Engineer: The target is a ribosomal L7Ae/L30e/S12e/Gadd45 family protein from a Nanoarchaeota archaeon: MSLTELKKALKEKTITFGTEKTLKMLRDGKAKKVFISSNCPEATKETIEYYVKLNNIDLIKLRIPNDEIGLTCKKQFGISVLCY

The starting nanobody, numbered sequentially, is: EVQLVESGGGLVQPGGSLRLSCAASGVTFSDSIMGWFRQAPGKGREFVATHIRVSSGGRTNYADSVKGRFTISRDNAGNSVYLQMNSLRAEDTAVYYCLFDDLSGGPFGPPNPYWGQGTQVTVSS

In silico complex, binder last:
Amino acid sequence: MSLTELKKALKEKTITFGTEKTLKMLRDGKAKKVFISSNCPEATKETIEYYVKLNNIDLIKLRIPNDEIGLTCKKQFGISVLCY
Amino acid sequence: EVQLVESGGGLVQPGGSLRLSCAASGVTFSDSIMGWFRQAPGKGREFVATHIRVSSGGRTNYADSVKGRFTISRDNAGNSVYLQMNSLRAEDTAVYYCLFDDLSGGPFGPPNPYWGQGTQVTVSS
């Protein structure tokens, strides 16, 4: 289950939260793994998939929506995209 | 209009070397992603290597299957990318495609990649 991998990353890694910040890291070649919510907008998902391929890294498609990811990350906002 | 000119493919023995070249013409953008993908017979197009924007430090990424054998490099003065392929193996046989993405769509716009027509690399005894 991909949620376990997210929880491990939160404990062990410095996480970048947000679609724009994640896309910037991907375009700069600085991301190592990307997580997206189950309700991530399709256009955003397609753009993420393209850059993930160019960076040759893993994309984790979580089975929970952005508000649940926000709660898991202990944030006061929903999170559709995050990376490390 | 952006055009990509690929060269350097050919027939080589296992263990040999080739150097692929790709020049983007019609633009002078230095702030782009350039890279290489390949397509073996009967397979889909697969990632080989990228060279990320020079303005972001010019980081490189490689598929695990080519790490240590292939080196991507870039002409700092122009929009050219190179792939030095050493220790070639039969499984490296493929058509190699150059990728150029000028990143004009921004982080929320659609990707805007340009692809070359491909250059054949054949590794055979």
């Amino acid at each position: 289950m991909s949620l376990t991998e997210l929880k491990k990353a939160l404990k062990e890694k410095t996480i970048t939260f947000g679609t724009e910040k994640t896309l910037k890291m991907l375009r700069d070649g600085k991301a190592k793994k990307v997580f997206i919510s189950s309700n991530c907008p399709e256009a955003t998902k397609e753009t993420i998939e393209y850059y993930v391929k160019l960076n040759n890294i893993d994309l984790i498609k979580l089975r929970i929506p952005n508000d649940e990811i926000g709660l898991t990350c202990k944030k006061q906002f929903g999170i559709s995209v995050l990376c490390y | 209009e952006v055009q990509l000119v690929e060269s350097g493919g050919g027939l080589v023995q296992p263990g040999g070397s080739l150097r692929l070249s790709c020049a983007a013409s019609g633009v002078t953008f230095s702030d782009s992603i350039m890279g290489w993908f390949r397509q073996a017979p009967g397979k889909g197009r697969e990632f080989v290597a990228t060279h990320i924007r020079v303005s972001s430090g010019g980081r490189t990424n490689y598929a695990d299957s080519v790490k240590g054998r292939f080196t991507i490099s870039r002409d700092n003065a122009g929009n050219s990318v190179y792939l030095q392929m050493n220790s070639l193996r039969a499984e490296d046989t493929a058509v190699y495609y150059c990728l150029f993405d000028d990143l004009s769509g921004g982080p929320f716009g659609p990707p805007n990649p340009y692809w070359g027509q491909g250059t054949q690399v054949t590794v055979s005894s």

Analyst: All structures and binding outcomes here are computer predictions rather than measurements.

Engineer: What does G106->D/P113->D do to the binder in the first round?

Analyst: G106's backbone hydrogen-bonds to target R27, and P113 rests on target Y50. The prediction is about level, so the starting design stays. D113 still meets Y50, while D106 only grazes R27.

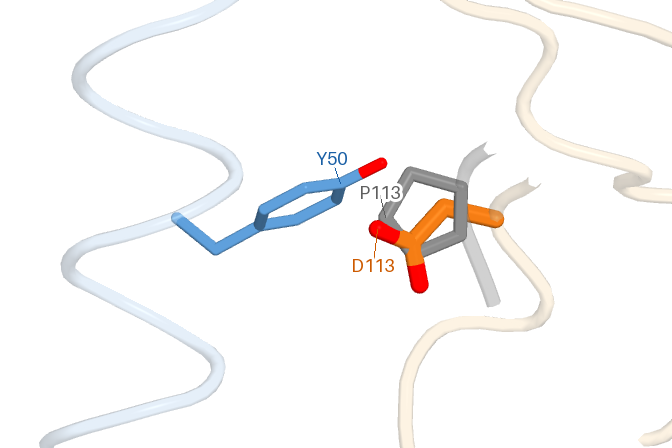
P113->D beside target Y50, with the old side chain gray, the new one orange and the target blue. Here and below, any dashes link polar atoms that lie close in one sampled model; the text goes by what most predictions agree on, which may be fewer bonds.

Engineer: What about I33->T/S56->R/G106->L?

Analyst: I33 touches target Y51 and L54, while S56 and G106 hydrogen-bond to target D28 and R27, respectively. This roughly ties and is not kept. T33 and R56 make little contact, but L106 retains the backbone bond and lies against R27 and Y51, possibly compensating.

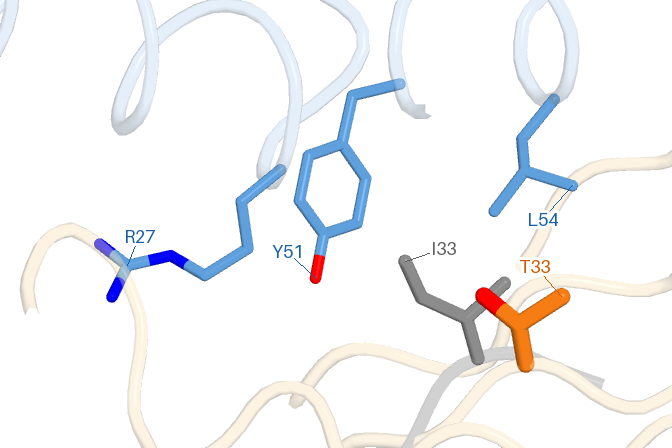
I33->T with target R27, Y51 and L54.

Engineer: And I52->R/G106->R/P111->A?

Analyst: I52 sits against target D28 and G29, G106 bonds to target R27, and P111 covers target T47 and Y50. The variant comes out behind in the prediction, with no reliable pose. Added arginines near R27 may be repelled, but no substitution is isolated.

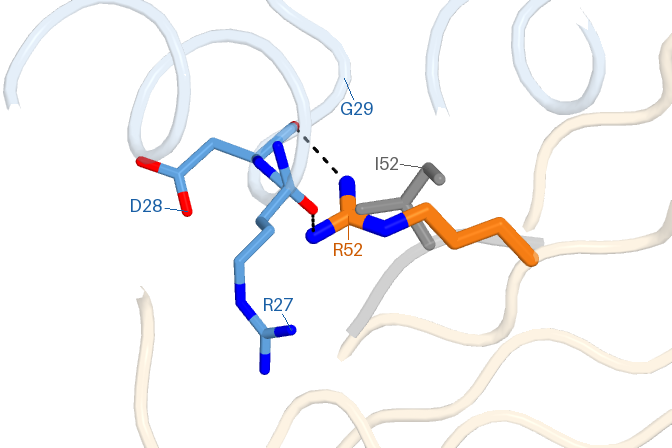
I52->R with target R27, D28 and G29.

Engineer: How does T50->I/P113->Y fare?

Analyst: T50 touches target L54 and hydrogen-bonds to its backbone; P113 meets target Y50. This falls far behind, and its placement is uncertain. Isoleucine lacks threonine's bonding hydroxyl, though the bulky tyrosine could also be responsible.

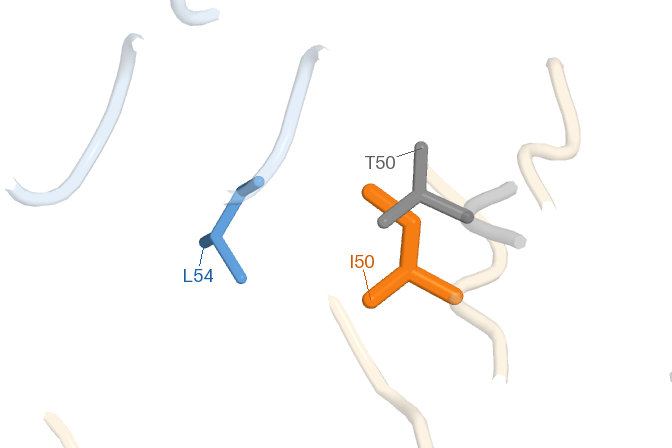
T50->I beside target L54.

Engineer: What happens with I52->T/L99->A/P113->Y?

Analyst: I52 contacts target D28 and G29, L99 target L54, and P113 target Y50. The prediction puts this far behind, without a dependable structure. Shrinking two hydrophobic side chains may remove useful packing, and the tyrosine is again a suspect.

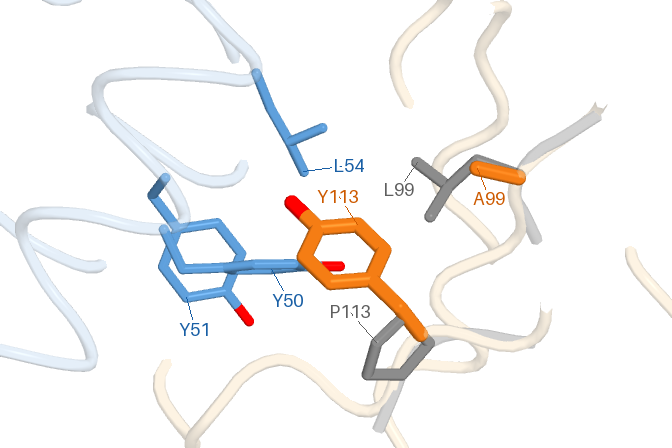
P113->Y and L99->A laid onto the earlier design's pose, with target Y50, Y51 and L54.

Engineer: And P113->K alone?

Analyst: The proline lies on target Y50. Lysine comes out ahead in the prediction, giving the best design so far. It keeps that contact, and binder P111 gains target Y51. Its flexible chain may let the CDR3 loop settle better against the tyrosines.

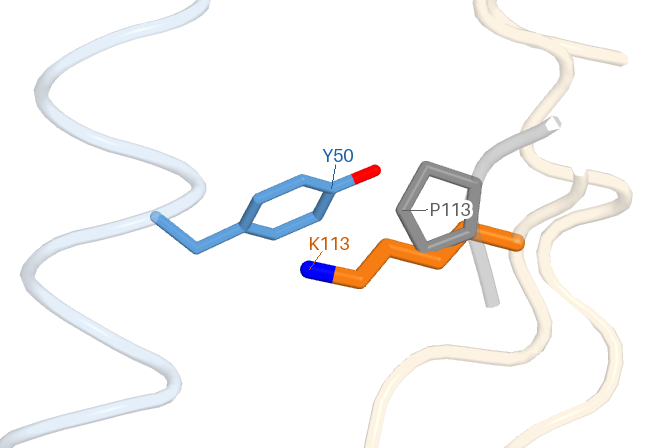
P113->K beside target Y50.

Engineer: From there, what does I33->N do?

Analyst: In this design, I33 of CDR1 touches target R27, Y51 and L54. Asparagine lands far behind and cannot be placed with confidence. A polar amide probably suits this largely hydrophobic patch poorly.

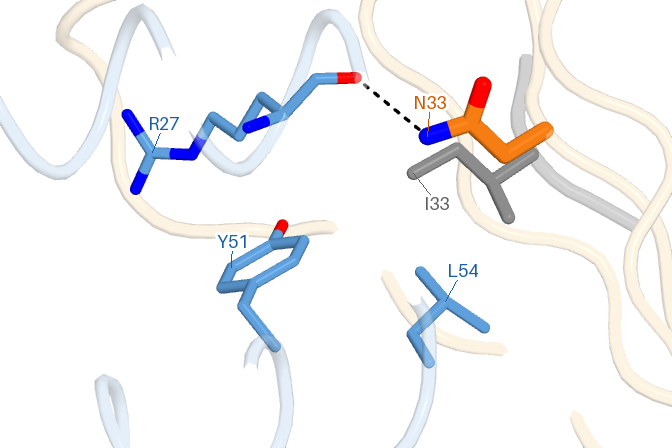
I33->N with target R27, Y51 and L54.

Engineer: What about I52->M/F108->Y?

Analyst: I52 meets target D28 and G29; F108 meets target T19 and E20. The pair comes out ahead and is carried forward. M52 lies against target R27 and G29, Y108 retains T19, and binder G105 gains a backbone hydrogen bond to R27. Unbranched methionine may fit more easily, but either substitution could account for the gain.

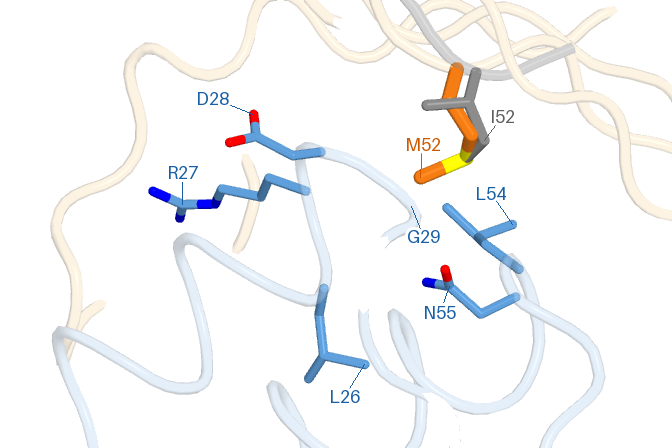
I52->M with target L26 to G29, L54 and N55.

Engineer: How does M52->Q compare?

Analyst: Methionine rests on target R27 and G29. Glutamine falls behind in the prediction. It keeps G29 and hydrogen-bonds to target N55, but loses R27, as does binder G105. The new polar bond apparently does not repay those losses.

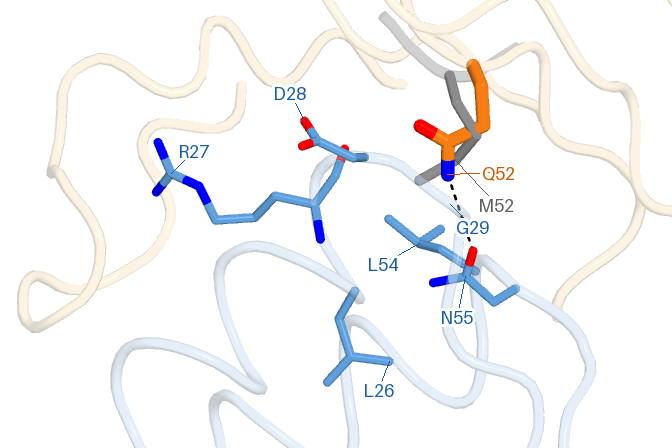
M52->Q with target L26 to G29, L54 and N55.

Engineer: And R53->Y/G105->A/P110->R?

Analyst: R53 forms a salt bridge with target D28, though near the target's like-charged K24. G105 bonds to target R27, and P110 brushes target T47. This ends up far behind. Y53 has no lasting contact, A105 keeps the backbone bond, and R110 only skims R27. The lost bridge might contribute, as might reshaping CDR3 by replacing a glycine and a proline.

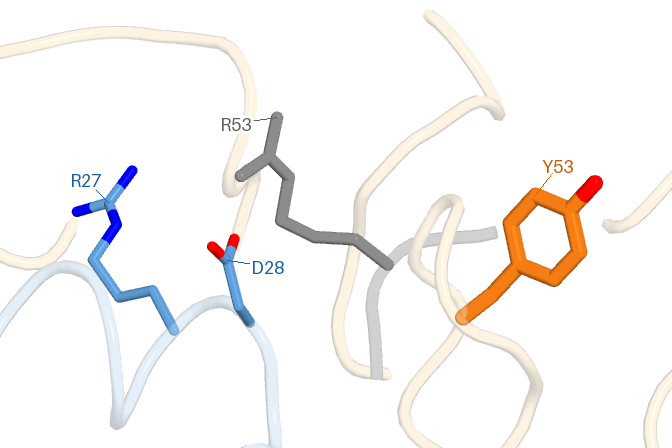
R53->Y with target R27 and D28.

Engineer: What does I33->T do by itself?

Analyst: Here isoleucine leans on target Y51. Threonine comes out behind, making only a glancing contact with target L54. Together with the asparagine result, this suggests that the position needs hydrophobic bulk.

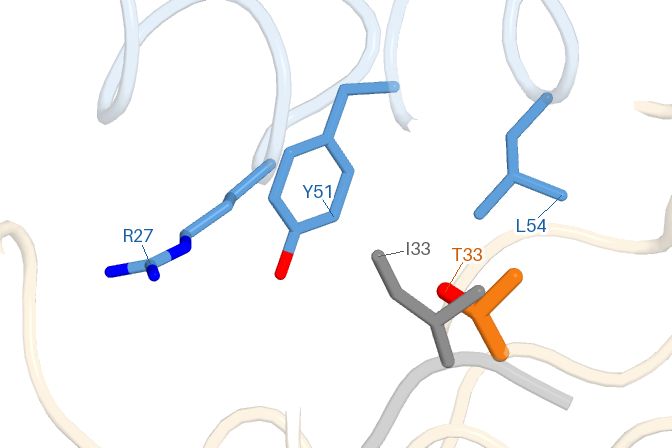
I33->T with target R27, Y51 and L54.

Engineer: How about S56->D/Y108->L?

Analyst: S56 hydrogen-bonds to target D28, and Y108 touches target T19. The prediction is essentially unchanged, so neither is adopted. L108 reaches both T19 and target E20, while D56 touches D28 without the bond. Better packing may be offset by pairing two negative charges.

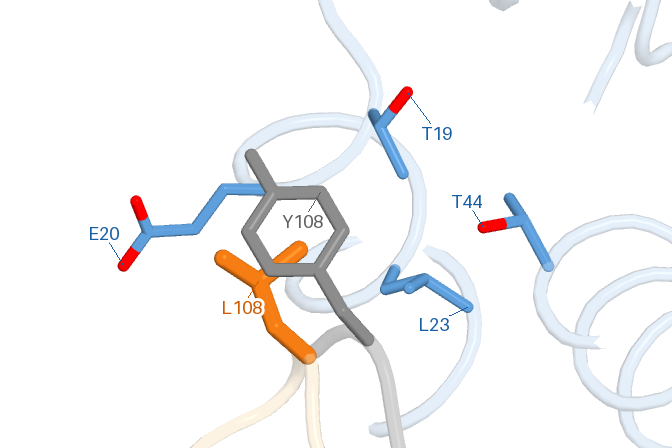
Y108->L with target T19, E20, L23 and T44.

Engineer: And S56->I/G106->V?

Analyst: S56 bonds to target D28, and G106's backbone to target R27. The variant trails the best design so far. Both bonds disappear, and binder M52 loses its packing. Isoleucine's side chain cannot hydrogen-bond, and branched valine may strain the loop; either could matter.

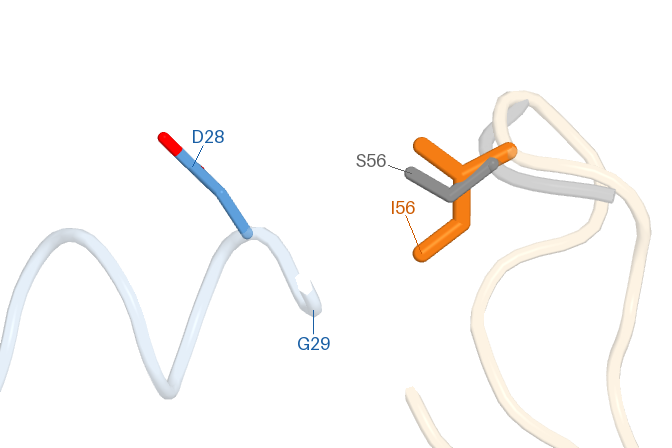
S56->I with target D28 and G29, the old binder laid onto the new pose.

Engineer: What comes of M52->Y/R53->I/L99->W?

Analyst: M52 touches target R27 and G29, R53 pairs with target D28, and L99 meets target L54. This is far behind in the prediction, with no trustworthy pose. Two large aromatic side chains may crowd the interface, though their effects cannot be separated from the lost charge.

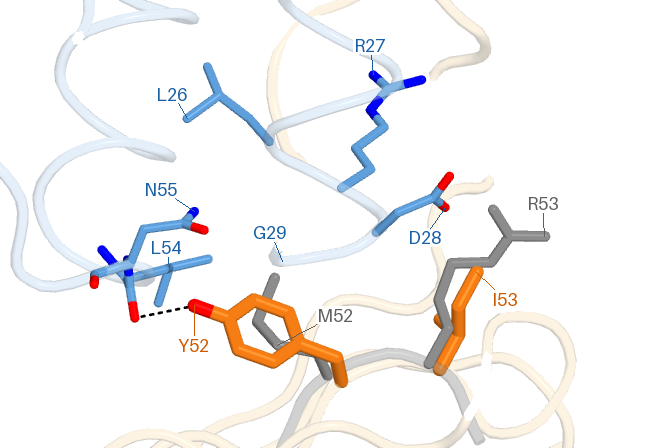
M52->Y and R53->I with target L26 to G29, L54 and N55.

Engineer: What about S56->N/G57->D/Y108->L?

Analyst: S56 bonds to target D28, G57 has no persistent partner, and Y108 rests on target T19. This comes out ahead and becomes the best design so far. Binder N56 keeps the D28 bond, D57 stays unengaged, and L108 covers T19 and target E20. The earlier round with this leucine only tied, so positions 56 and 57 likely matter, perhaps because a neutral amide suits D28 better than aspartate does.

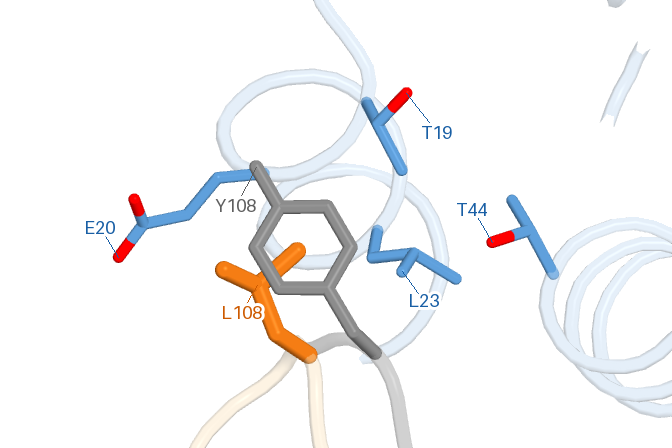
Y108->L with target T19, E20, L23 and T44.

Engineer: How does L99->S fare?

Analyst: L99 presses against target L54. Serine drops far behind, leaving the binding geometry unresolved. A small polar side chain probably cannot replace the hydrophobic contact between two leucines.

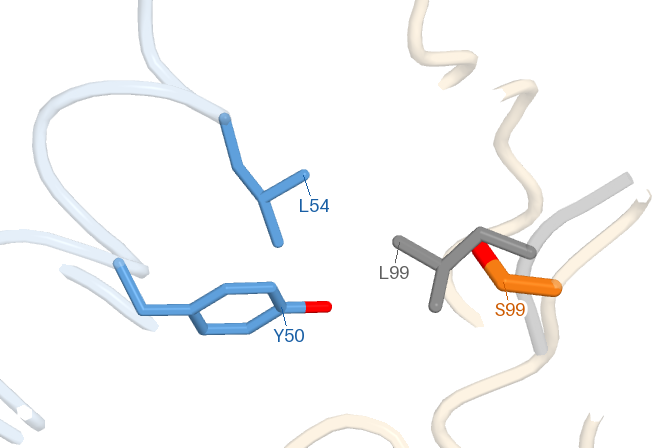
L99->S with target Y50 and L54.

Engineer: And L103->V/P111->L?

Analyst: L103 touches target R27 and Y51, with a backbone bond to R27; P111 spans target T47, Y50 and Y51. The pair comes out behind. V103 retains only its R27 packing, L111 loses T47, and binder I33 loses its packing too. The shorter valine may loosen the cluster around Y51, though it is not tested alone.

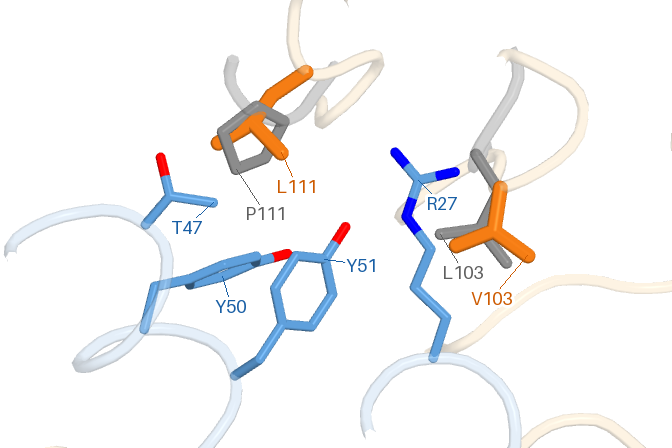
P111->L and L103->V with target R27, T47, Y50 and Y51.

Engineer: What does R53->L/P111->V do?

Analyst: R53 bridges to target D28, and P111 lies across target T47, Y50 and Y51. The prediction is about even, and the pair is not kept. L53 makes no stable contact, and V111 holds only the tyrosines. Binder N56 also loses D28, but new packing by binder M52 and V54 may compensate, so the salt bridge appears dispensable here.

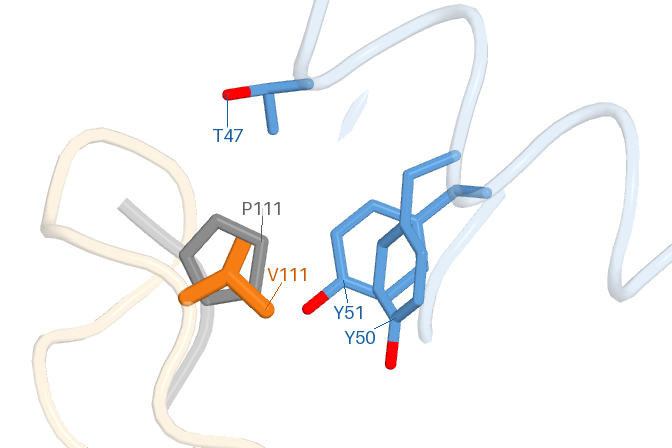
P111->V with target T47, Y50 and Y51.

Engineer: Which design is best overall?

Analyst: The one carrying I52->M/S56->N/G57->D/F108->L/P113->K. It comes out far ahead of the start in the prediction, with moderate confidence in its interface: EVQLVESGGGLVQPGGSLRLSCAASGVTFSDSIMGWFRQAPGKGREFVATHMRVSNDGRTNYADSVKGRFTISRDNAGNSVYLQMNSLRAEDTAVYYCLFDDLSGGPLGPPNKYWGQGTQVTVSS

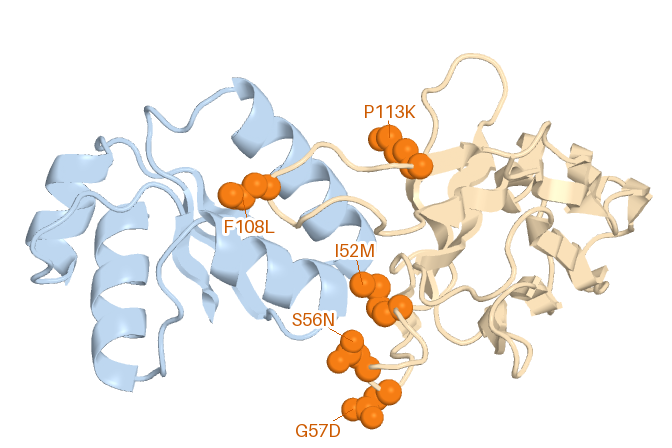
The whole final complex, with the target pale blue, the binder pale orange and side chains that differ from the start as orange spheres.

Engineer: What does this target want from a binder?

Analyst: The predictions favor hydrophobic cover over target Y50, Y51 and L54. Binder I33 and L99 have the clearest support from single substitutions, with L103 and P111 packing alongside and lysine preferred to proline at 113. Binder T50 hydrogen-bonds to the L54 backbone, and binder D101 to both tyrosines.

Around target R27 to G29, they favor backbone hydrogen bonds from CDR3 and methionine over glutamine at binder position 52. A neutral hydrogen-bond donor at binder 56, facing D28, and leucine at binder 108, against target T19 and E20, also look suitable, though that evidence comes from combined substitutions.

They argue against small polar residues at binder 33 and 99 and, less directly, against tyrosine at 113 or arginine or tyrosine at 52.